The target is a DUF433 domain-containing protein from a Dehalococcoidia bacterium.

Target sequence: MEKIVEDFIEIGPDGTAYLRGTDIAVADIIFVYNNSGGSFAAIARHFPELSEEQVDAAFLYFEENTAQVYRDLSNRY

Starting nanobody, numbered sequentially along the chain: QVQLQESGGGLVQPGGSLRLSCIASGRTSSIFGLGWFRQVPGKERTFVSGIDARDDSTYYVNSVKGRFTISRDRAKNTVYLQMNSLKPEDTAVYYCAANVRRTREGYWGQGTQVTVSS

A model of the two together, with the target as the first chain:
Amino acid sequence: MEKIVEDFIEIGPDGTAYLRGTDIAVADIIFVYNNSGGSFAAIARHFPELSEEQVDAAFLYFEENTAQVYRDLSNRY
Amino acid sequence: QVQLQESGGGLVQPGGSLRLSCIASGRTSSIFGLGWFRQVPGKERTFVSGIDARDDSTYYVNSVKGRFTISRDRAKNTVYLQMNSLKPEDTAVYYCAANVRRTREGYWGQGTQVTVSS
């Protein structure tokens, strides 16, 4: 689980957790998911460039790093 | 396997206060995140506040910082949102949400209406 997350997630200079190789934060995915009432389809529409594996990694990261993702949410939204 | 039930909504004048409650039941030991979201009709649900279930660290969207306080009573499996200095733009249905370990499933309550109007 941690190795899979490390393959997909990186911490930026500002301490924000990003999907590796993108400017999309884990918090952005969680925001869209929550903002849509729990819709994975909404994530796919908002971020069509992301693979299912990237989205899965974002959720696994959130489970393991809840404080960081909540901090990122409060800073960005 | 988690059920959430909100209460405490109502009608209040601008500048007033309300305290929302959310009681969690079922397999609550697996919850890692608890939060409050709100939805205005015709718009998408938005983040208001969250609490890390492991260390009780709290987080707020900028528009509510200093006015809202999230807290919880672990013994009662209840999370609270104390809402002070309420404004008309705070009018929404407020939802409690929980995220559970080892699943991508989120759990939501039925919502409680908060109306801030003169």
């Amino acid at each position: 689980m941690e190795k899979i997350v490390e393959d997909f997630i990186e911490i930026g200079p500002d301490g924000t957790a990003y999907l590796r190789g993108t400017d999309i934060a884990v918090a952005d995915i969680i925001f869209v998911y929550n903002n849509s009432g729990g819709s994975f389809a909404a994530i796919a529409r908002h971020f069509p460039e992301l693979s299912e594996e990237q989205v899965d990694a974002a959720f696994l990261y959130f489970e393991e790093n809840t404080a960081q993702v909540y901090r990122d949410l409060s800073n960005r939204y | 396997q988690v059920q959430l039930q909100e209460s405490g909504g109502g009608l209040v004048q601008p500048g007033g206060s309300l305290r929302l409650s959310c009681i969690a039941s079922g397999r609550t030991s697996s919850i890692f995140g608890l939060g409050w979201f709100r939805q205005v009709p015709g718009k998408e649900r938005t983040f208001v506040s969250g609490i890390d279930a492991r260390d009780d660290s709290t987080y707020y969207v900028n528009s509510v910082k200093g006015r809202f306080t999230i807290s919880r009573d672990r013994a009662k499996n209840t999370v609270y949102l104390q809402m002070n200095s309420l404004k008309p733009e705070d009018t929404a249905v407020y939802y409690c949400a929980a995220n559970v370990r080892r699943t991508r499933e989120g759990y939501w309550g039925q919502g409680t209406q908060v109306t801030v109007s003169s």

All structures and outcomes here are computed predictions, and no binding has been measured.

What happens with R54K and T58A in the binder's CDR2? The starting design has no reliable pose, so neither old residue has known contacts. The mutant is predicted to bind better and becomes the parent sequence. Neither K54 nor A58 touches the target consistently, so contacts do not explain the gain.

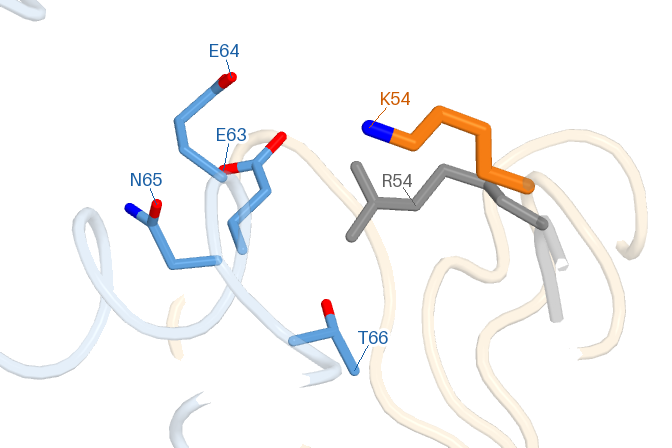
R54K near target E63, E64, N65 and T66, with the old side chain gray, the new one orange and target residues blue. In every panel, a dashed line is a polar contact in that particular model; the discussion ignores those that don't recur across predictions.

How do D52E in CDR2 and R104Y in CDR3 fare together? D52 rests against target T66. R104 forms salt bridges with target E52 and D56, leans on F40 and F59, and hydrogen-bonds to Y33 through its own backbone. Predicted affinity decreases, and the parent sequence stays. No dependable pose emerges. Losing a positive charge beside two acidic residues may matter, though either swap could be responsible.

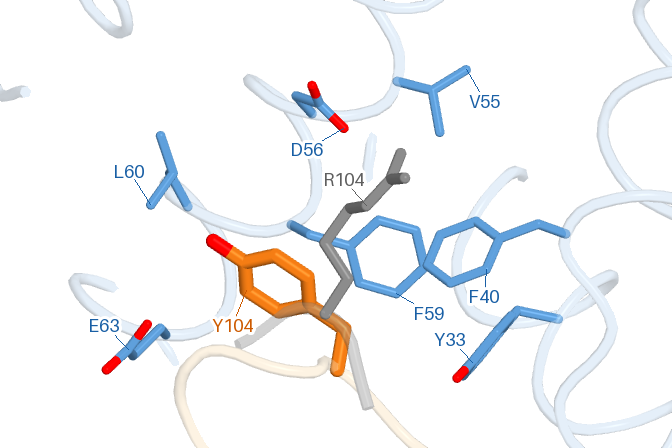
R104Y with target Y33, F40, D56 and F59.

What about D52Y with N99E in CDR3? D52 touches target T66, and N99 lies against target F62. This mutant comes out far behind in the prediction and cannot be placed with confidence. Tyrosine may crowd the target helix, or glutamate may be unwelcome near an already acidic surface.

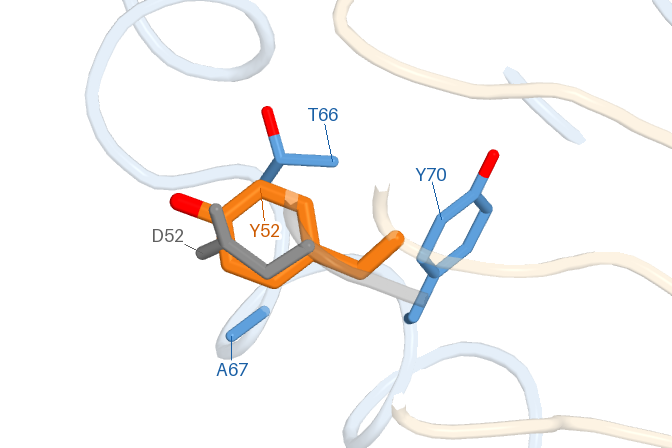
D52Y beside target T66, A67 and Y70.

What does F32Q do in CDR1? The binder's phenylalanine sits against F62, E63 and T66 on a target helix. The swap is predicted to impair binding severely, and the pose becomes uncertain. A flexible, polar glutamine probably cannot replace the broad packing face of the ring.

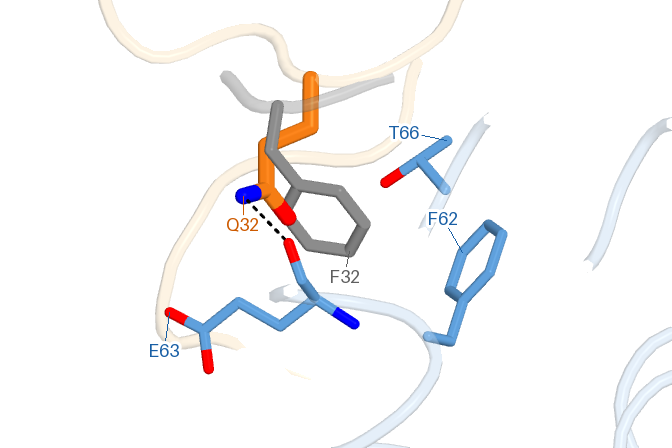
F32Q against target F62, E63 and T66.

How does the binder respond to G50V in CDR2 plus R102S in CDR3? G50 grazes target Y70, while the backbone of R102 hydrogen-bonds to target E63. The mutant is inferior by the score and lacks a trustworthy pose. Valine may need more room than is available, and serine gives up a charge that complements the acidic target, but the two effects cannot be separated.

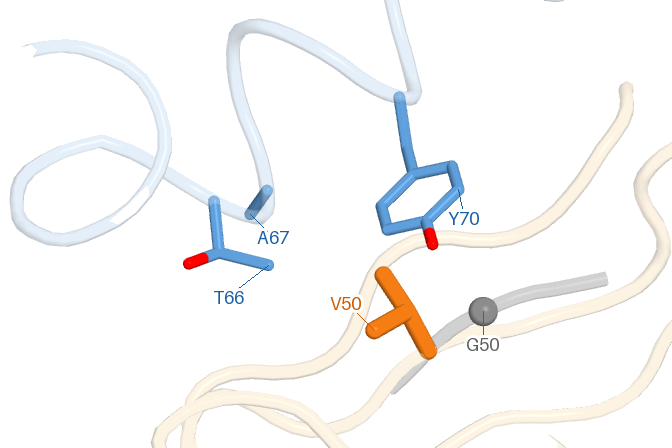
G50V near target T66, A67 and Y70.

And F32A? This trims the ring that contacts target F62, E63 and T66 to a methyl group. Predicted affinity decreases sharply, with no clear pose remaining. Alanine is nonpolar but small, which suggests that the site needs more than a hydrophobic residue of any size.

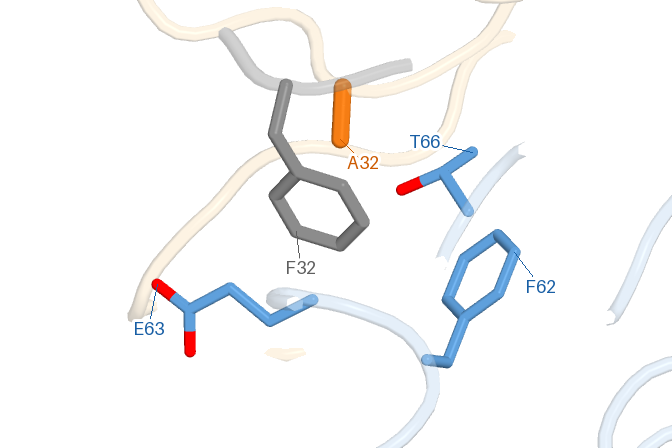
F32A facing target F62, E63 and T66.

What comes of pairing G50F with E105L in CDR3? G50 only brushes target Y70, and E105 is just as lightly in touch with target Y33. The mutant is predicted to bind much worse, and its placement is unresolved. A light contact need not mean spare room: the new ring may clash, although leucine could also be disturbing the loop.

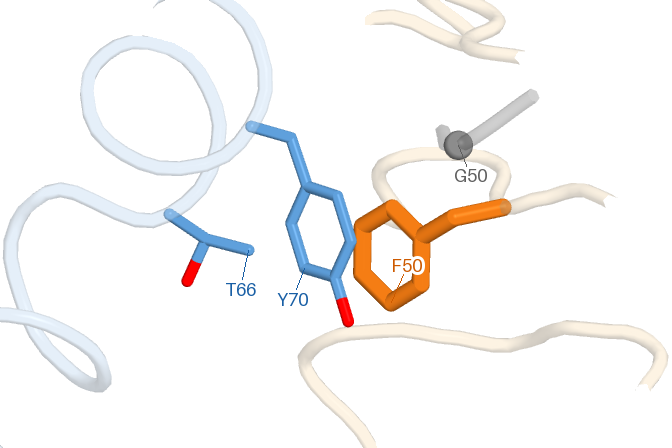
G50F next to target T66 and Y70.

What is the effect of F32H? Again the swap replaces the ring lying on target F62, E63 and T66. The prediction is essentially level, so the parent sequence keeps F32. Histidine still packs against F62 and E63 and hydrogen-bonds to T66. Elsewhere, binder E44 gains a hydrogen bond to target N35, and binder D52 reaches target A67. A flat aromatic ring seems to serve here even when it is polar.

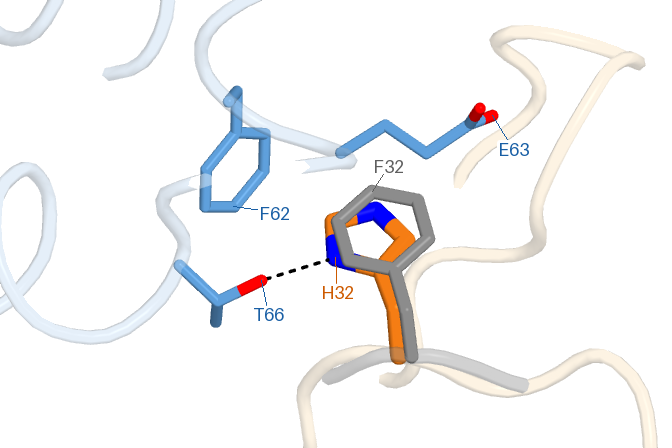
F32H with target F62, E63 and T66.

How does Y59W in CDR2 compare? The tyrosine lies along target A67, Y70 and R71. Predicted affinity is about the same, and the swap is not kept. Tryptophan retains these contacts and adds a hydrogen bond to the backbone of A67. Binder E44 hydrogen-bonds to target N35 but leaves target F31. Either large ring apparently covers this stretch of helix adequately.

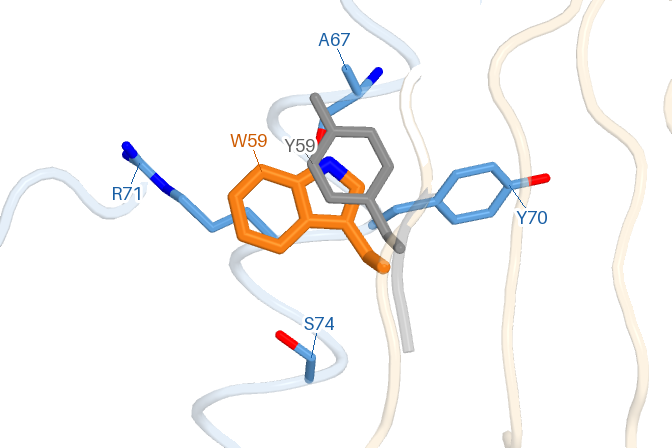
Y59W along target A67, Y70, R71 and S74.

What if F32V is combined with D52E? F32 contacts target F62, E63 and T66, and D52 shares T66. The mutant is far inferior by the score, with no credible pose. Losing the ring fits the earlier results at position 32, but D52E has also appeared in a weaker prediction, so neither swap takes the blame alone.

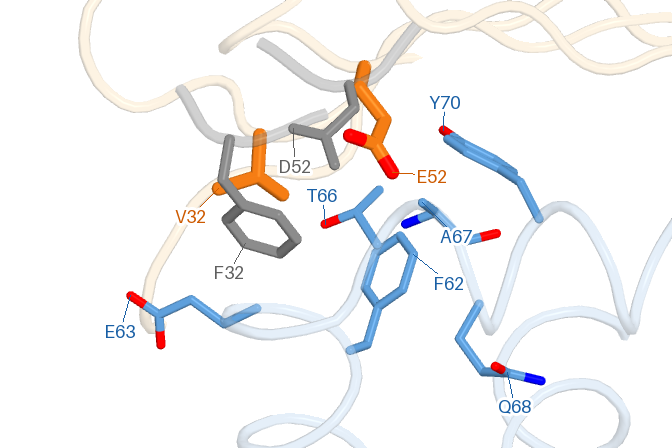
F32V and D52E near target F62, E63, T66 and A67.

Where do G33A in CDR1 and T103S in CDR3 lead? G33 skims target T66 and Y70, and T103 has no lasting contact. The mutant comes out ahead in the prediction, and both swaps enter the parent sequence. Binder A33 now packs against target Y70, while S103 still makes no regular contact. Binder R102 picks up target M1, and binder E44 lets go of target F31 and N35. The added methyl may fill a small gap, though its effect is not isolated.

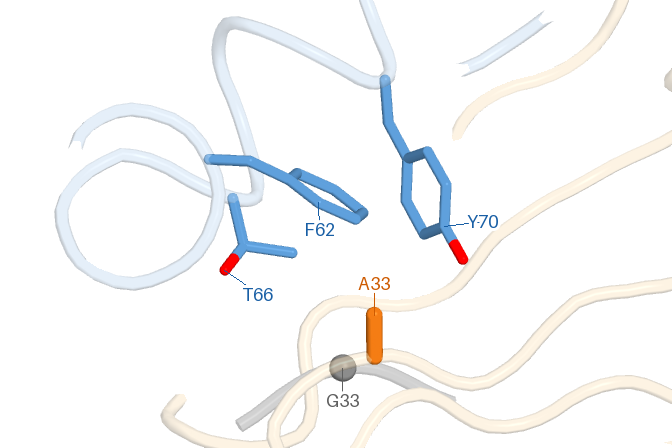
G33A beside target F62, T66 and Y70.

How does F32I play out in this background? The ring still rests on target F62, E63 and T66. The mutant is predicted to bind far worse. Isoleucine retains only E63, and a new hydrogen bond from binder Y59 to the backbone of target A67 does not compensate. A branched aliphatic chain is likely the wrong shape to span the patch.

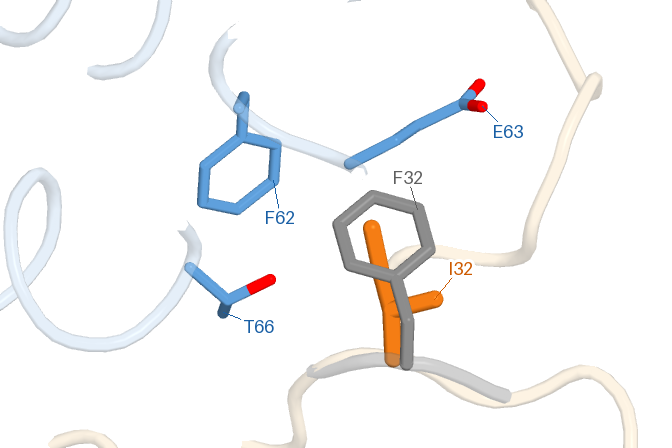
F32I against target F62, E63 and T66.

What does D52G bring? The aspartate now presses on target T66 and A67 and hydrogen-bonds to the backbone of A67. Predicted affinity increases greatly, and this mutant becomes the parent sequence. Glycine makes only glancing contact with target T66 and Y70, while binder R104 gains a hydrogen bond to the backbone of target E52. Removing the side chain may relieve crowding and let the whole binder settle. That would also fit the poor showing of the mutants carrying glutamate or tyrosine here.

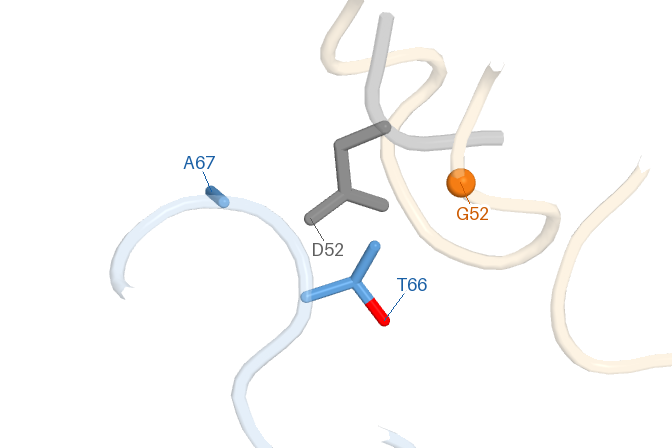
D52G next to target T66 and A67.

What follows from F32L together with G52T? F32 now lies on target F62 and E63, and G52 hardly meets target T66 and Y70. The pair is predicted to impair binding greatly. Leucine keeps the ring's partners and threonine contacts T66 and A67, but the binder shifts. Its R45 loses a backbone hydrogen bond with target G37, its F47 leaves target N34, and its S57 leaves target A67. Renewed bulk at 52 and the missing ring at 32 are both plausible causes.

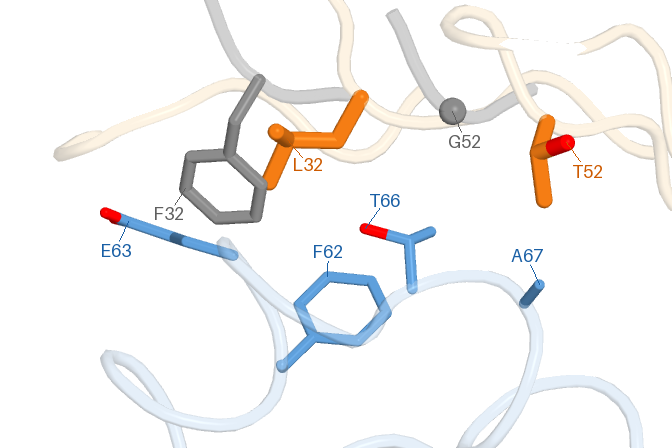
F32L and G52T with target F62, E63, T66 and A67.

How about Y59A with R101F in CDR3? Y59 covers target Y70, L73 and S74, and R101 forms salt bridges with target E63 and E64. The mutant falls far behind in the prediction. Alanine reaches only Y70, and phenylalanine touches E63 without pairing with its charge. The pose moves, separating binder F37 and R45 from target G37 and breaking the hydrogen bond from binder N99 to target Y33. Lost ring packing, lost charge or both may be responsible.

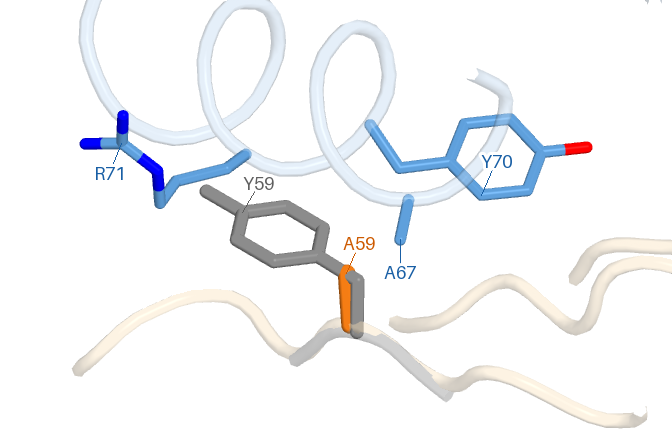
Y59A near target A67, Y70 and R71, with the old binder laid onto the new pose.

What about the polar pair Y59T and R101N? These replace the same ring on target Y70, L73 and S74 and the same salt bridges to target E63 and E64. Predicted affinity again decreases steeply. Threonine contacts Y70 and R71, and asparagine hydrogen-bonds to E63. As the binder shifts, its framework gains contacts with target N35 but loses others with G37 and N34. Short polar groups seem unable to stand in for the ring and the charge together.

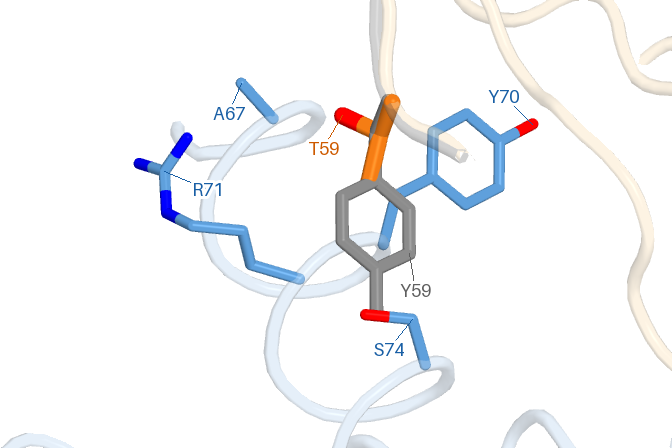
Y59T near target A67, Y70, R71 and S74, with the old binder laid onto the new pose.

What does R102F change? The arginine rests against target M1. The mutant is inferior by the score. Phenylalanine lies on target L60 instead, and binder F32 and F37 pick up target F59 and G38, but binder N62 and W108 lose target Y77 and G37. A positive side chain may suit this acidic neighborhood better, though the contacts give no clear explanation.

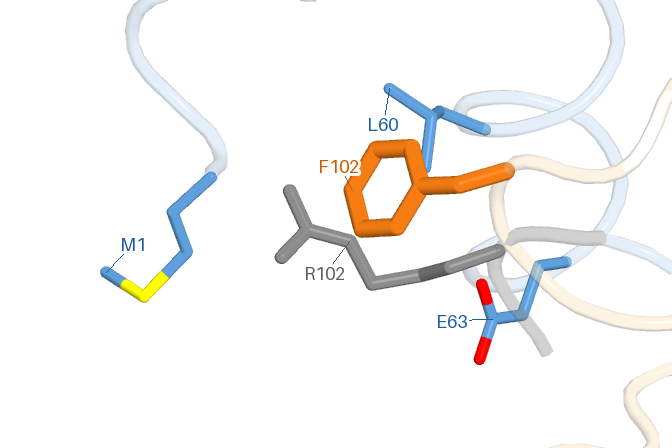
R102F among target M1, L60 and E63.

How does R104Y fare on its own? The arginine leans on target F40, hydrogen-bonds to the backbone of target E52 and forms a salt bridge with target D56. The mutant is predicted to bind much worse. Tyrosine still touches F40 and hydrogen-bonds to D56, but the salt bridge and the bond to E52 are gone, and binder R102 leaves target M1. This site likely needs arginine's charge and reach.

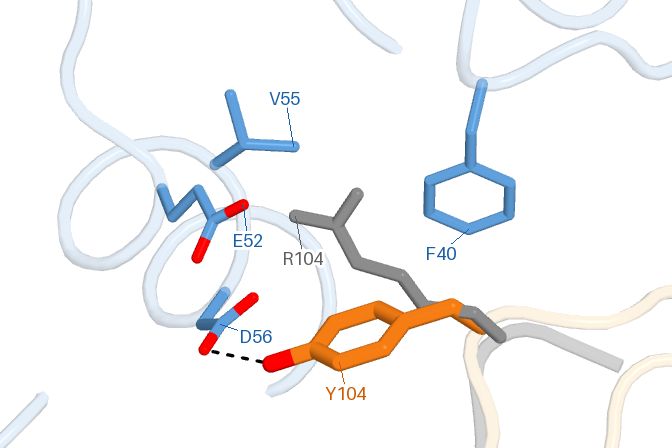
R104Y with target F40, E52, V55 and D56.

And R101K? The arginine lies against target E63 and forms salt bridges with both E63 and E64. Predicted affinity hardly changes, and the parent sequence stands. Lysine touches E63 without either salt bridge, while binder R102 gains one with target E2. Those particular bridges therefore look dispensable, perhaps because the positive charge remains and the new pairing compensates.

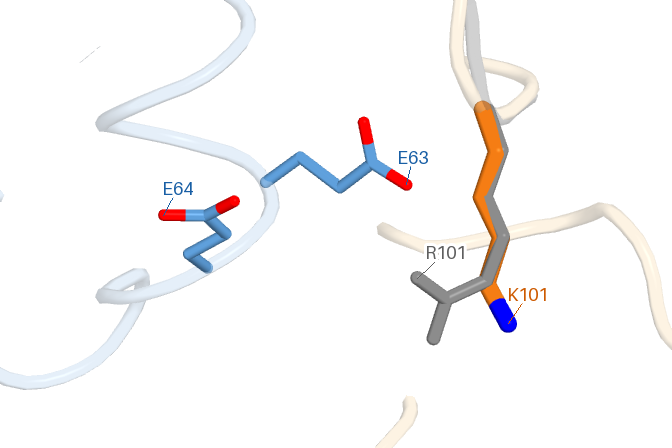
R101K beside target E63 and E64.

Which design is best overall? It is the D52G mutant, which also carries G33A, R54K, T58A and T103S. It has a confidently modelled interface and is predicted to bind far better than the starting nanobody.

Final sequence: QVQLQESGGGLVQPGGSLRLSCIASGRTSSIFALGWFRQVPGKERTFVSGIGAKDDSAYYVNSVKGRFTISRDRAKNTVYLQMNSLKPEDTAVYYCAANVRRSREGYWGQGTQVTVSS

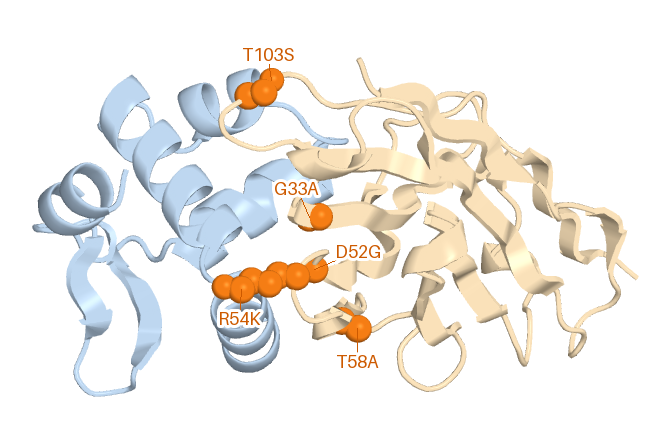
The final complex, with the target pale blue, the binder pale orange and the side chains that differ from the start as orange spheres.

What does this target want from a binder? The predictions favor a flat aromatic ring, phenylalanine or histidine, at binder position 32 against target F62 and E63. They favor glycine at 52, facing target T66, and accept alanine at 33. A large ring appears to suit 59, along target Y70, although smaller residues were tried there only alongside another swap.

In CDR3, they favor arginine at 104 for target D56 and E52, arginine at 102, and either arginine or lysine at 101 near target E63 and E64. Binder N99 hydrogen-bonds to target Y33. The framework completes the modelled interface, with binder F37, R45, F47 and W108 around target N34 and G37, and binder N62 at target Y77.

The predictions argue against non-aromatic residues at 32, added bulk at 52 and possibly 50, and trading the positive charges of CDR3 for aromatic rings.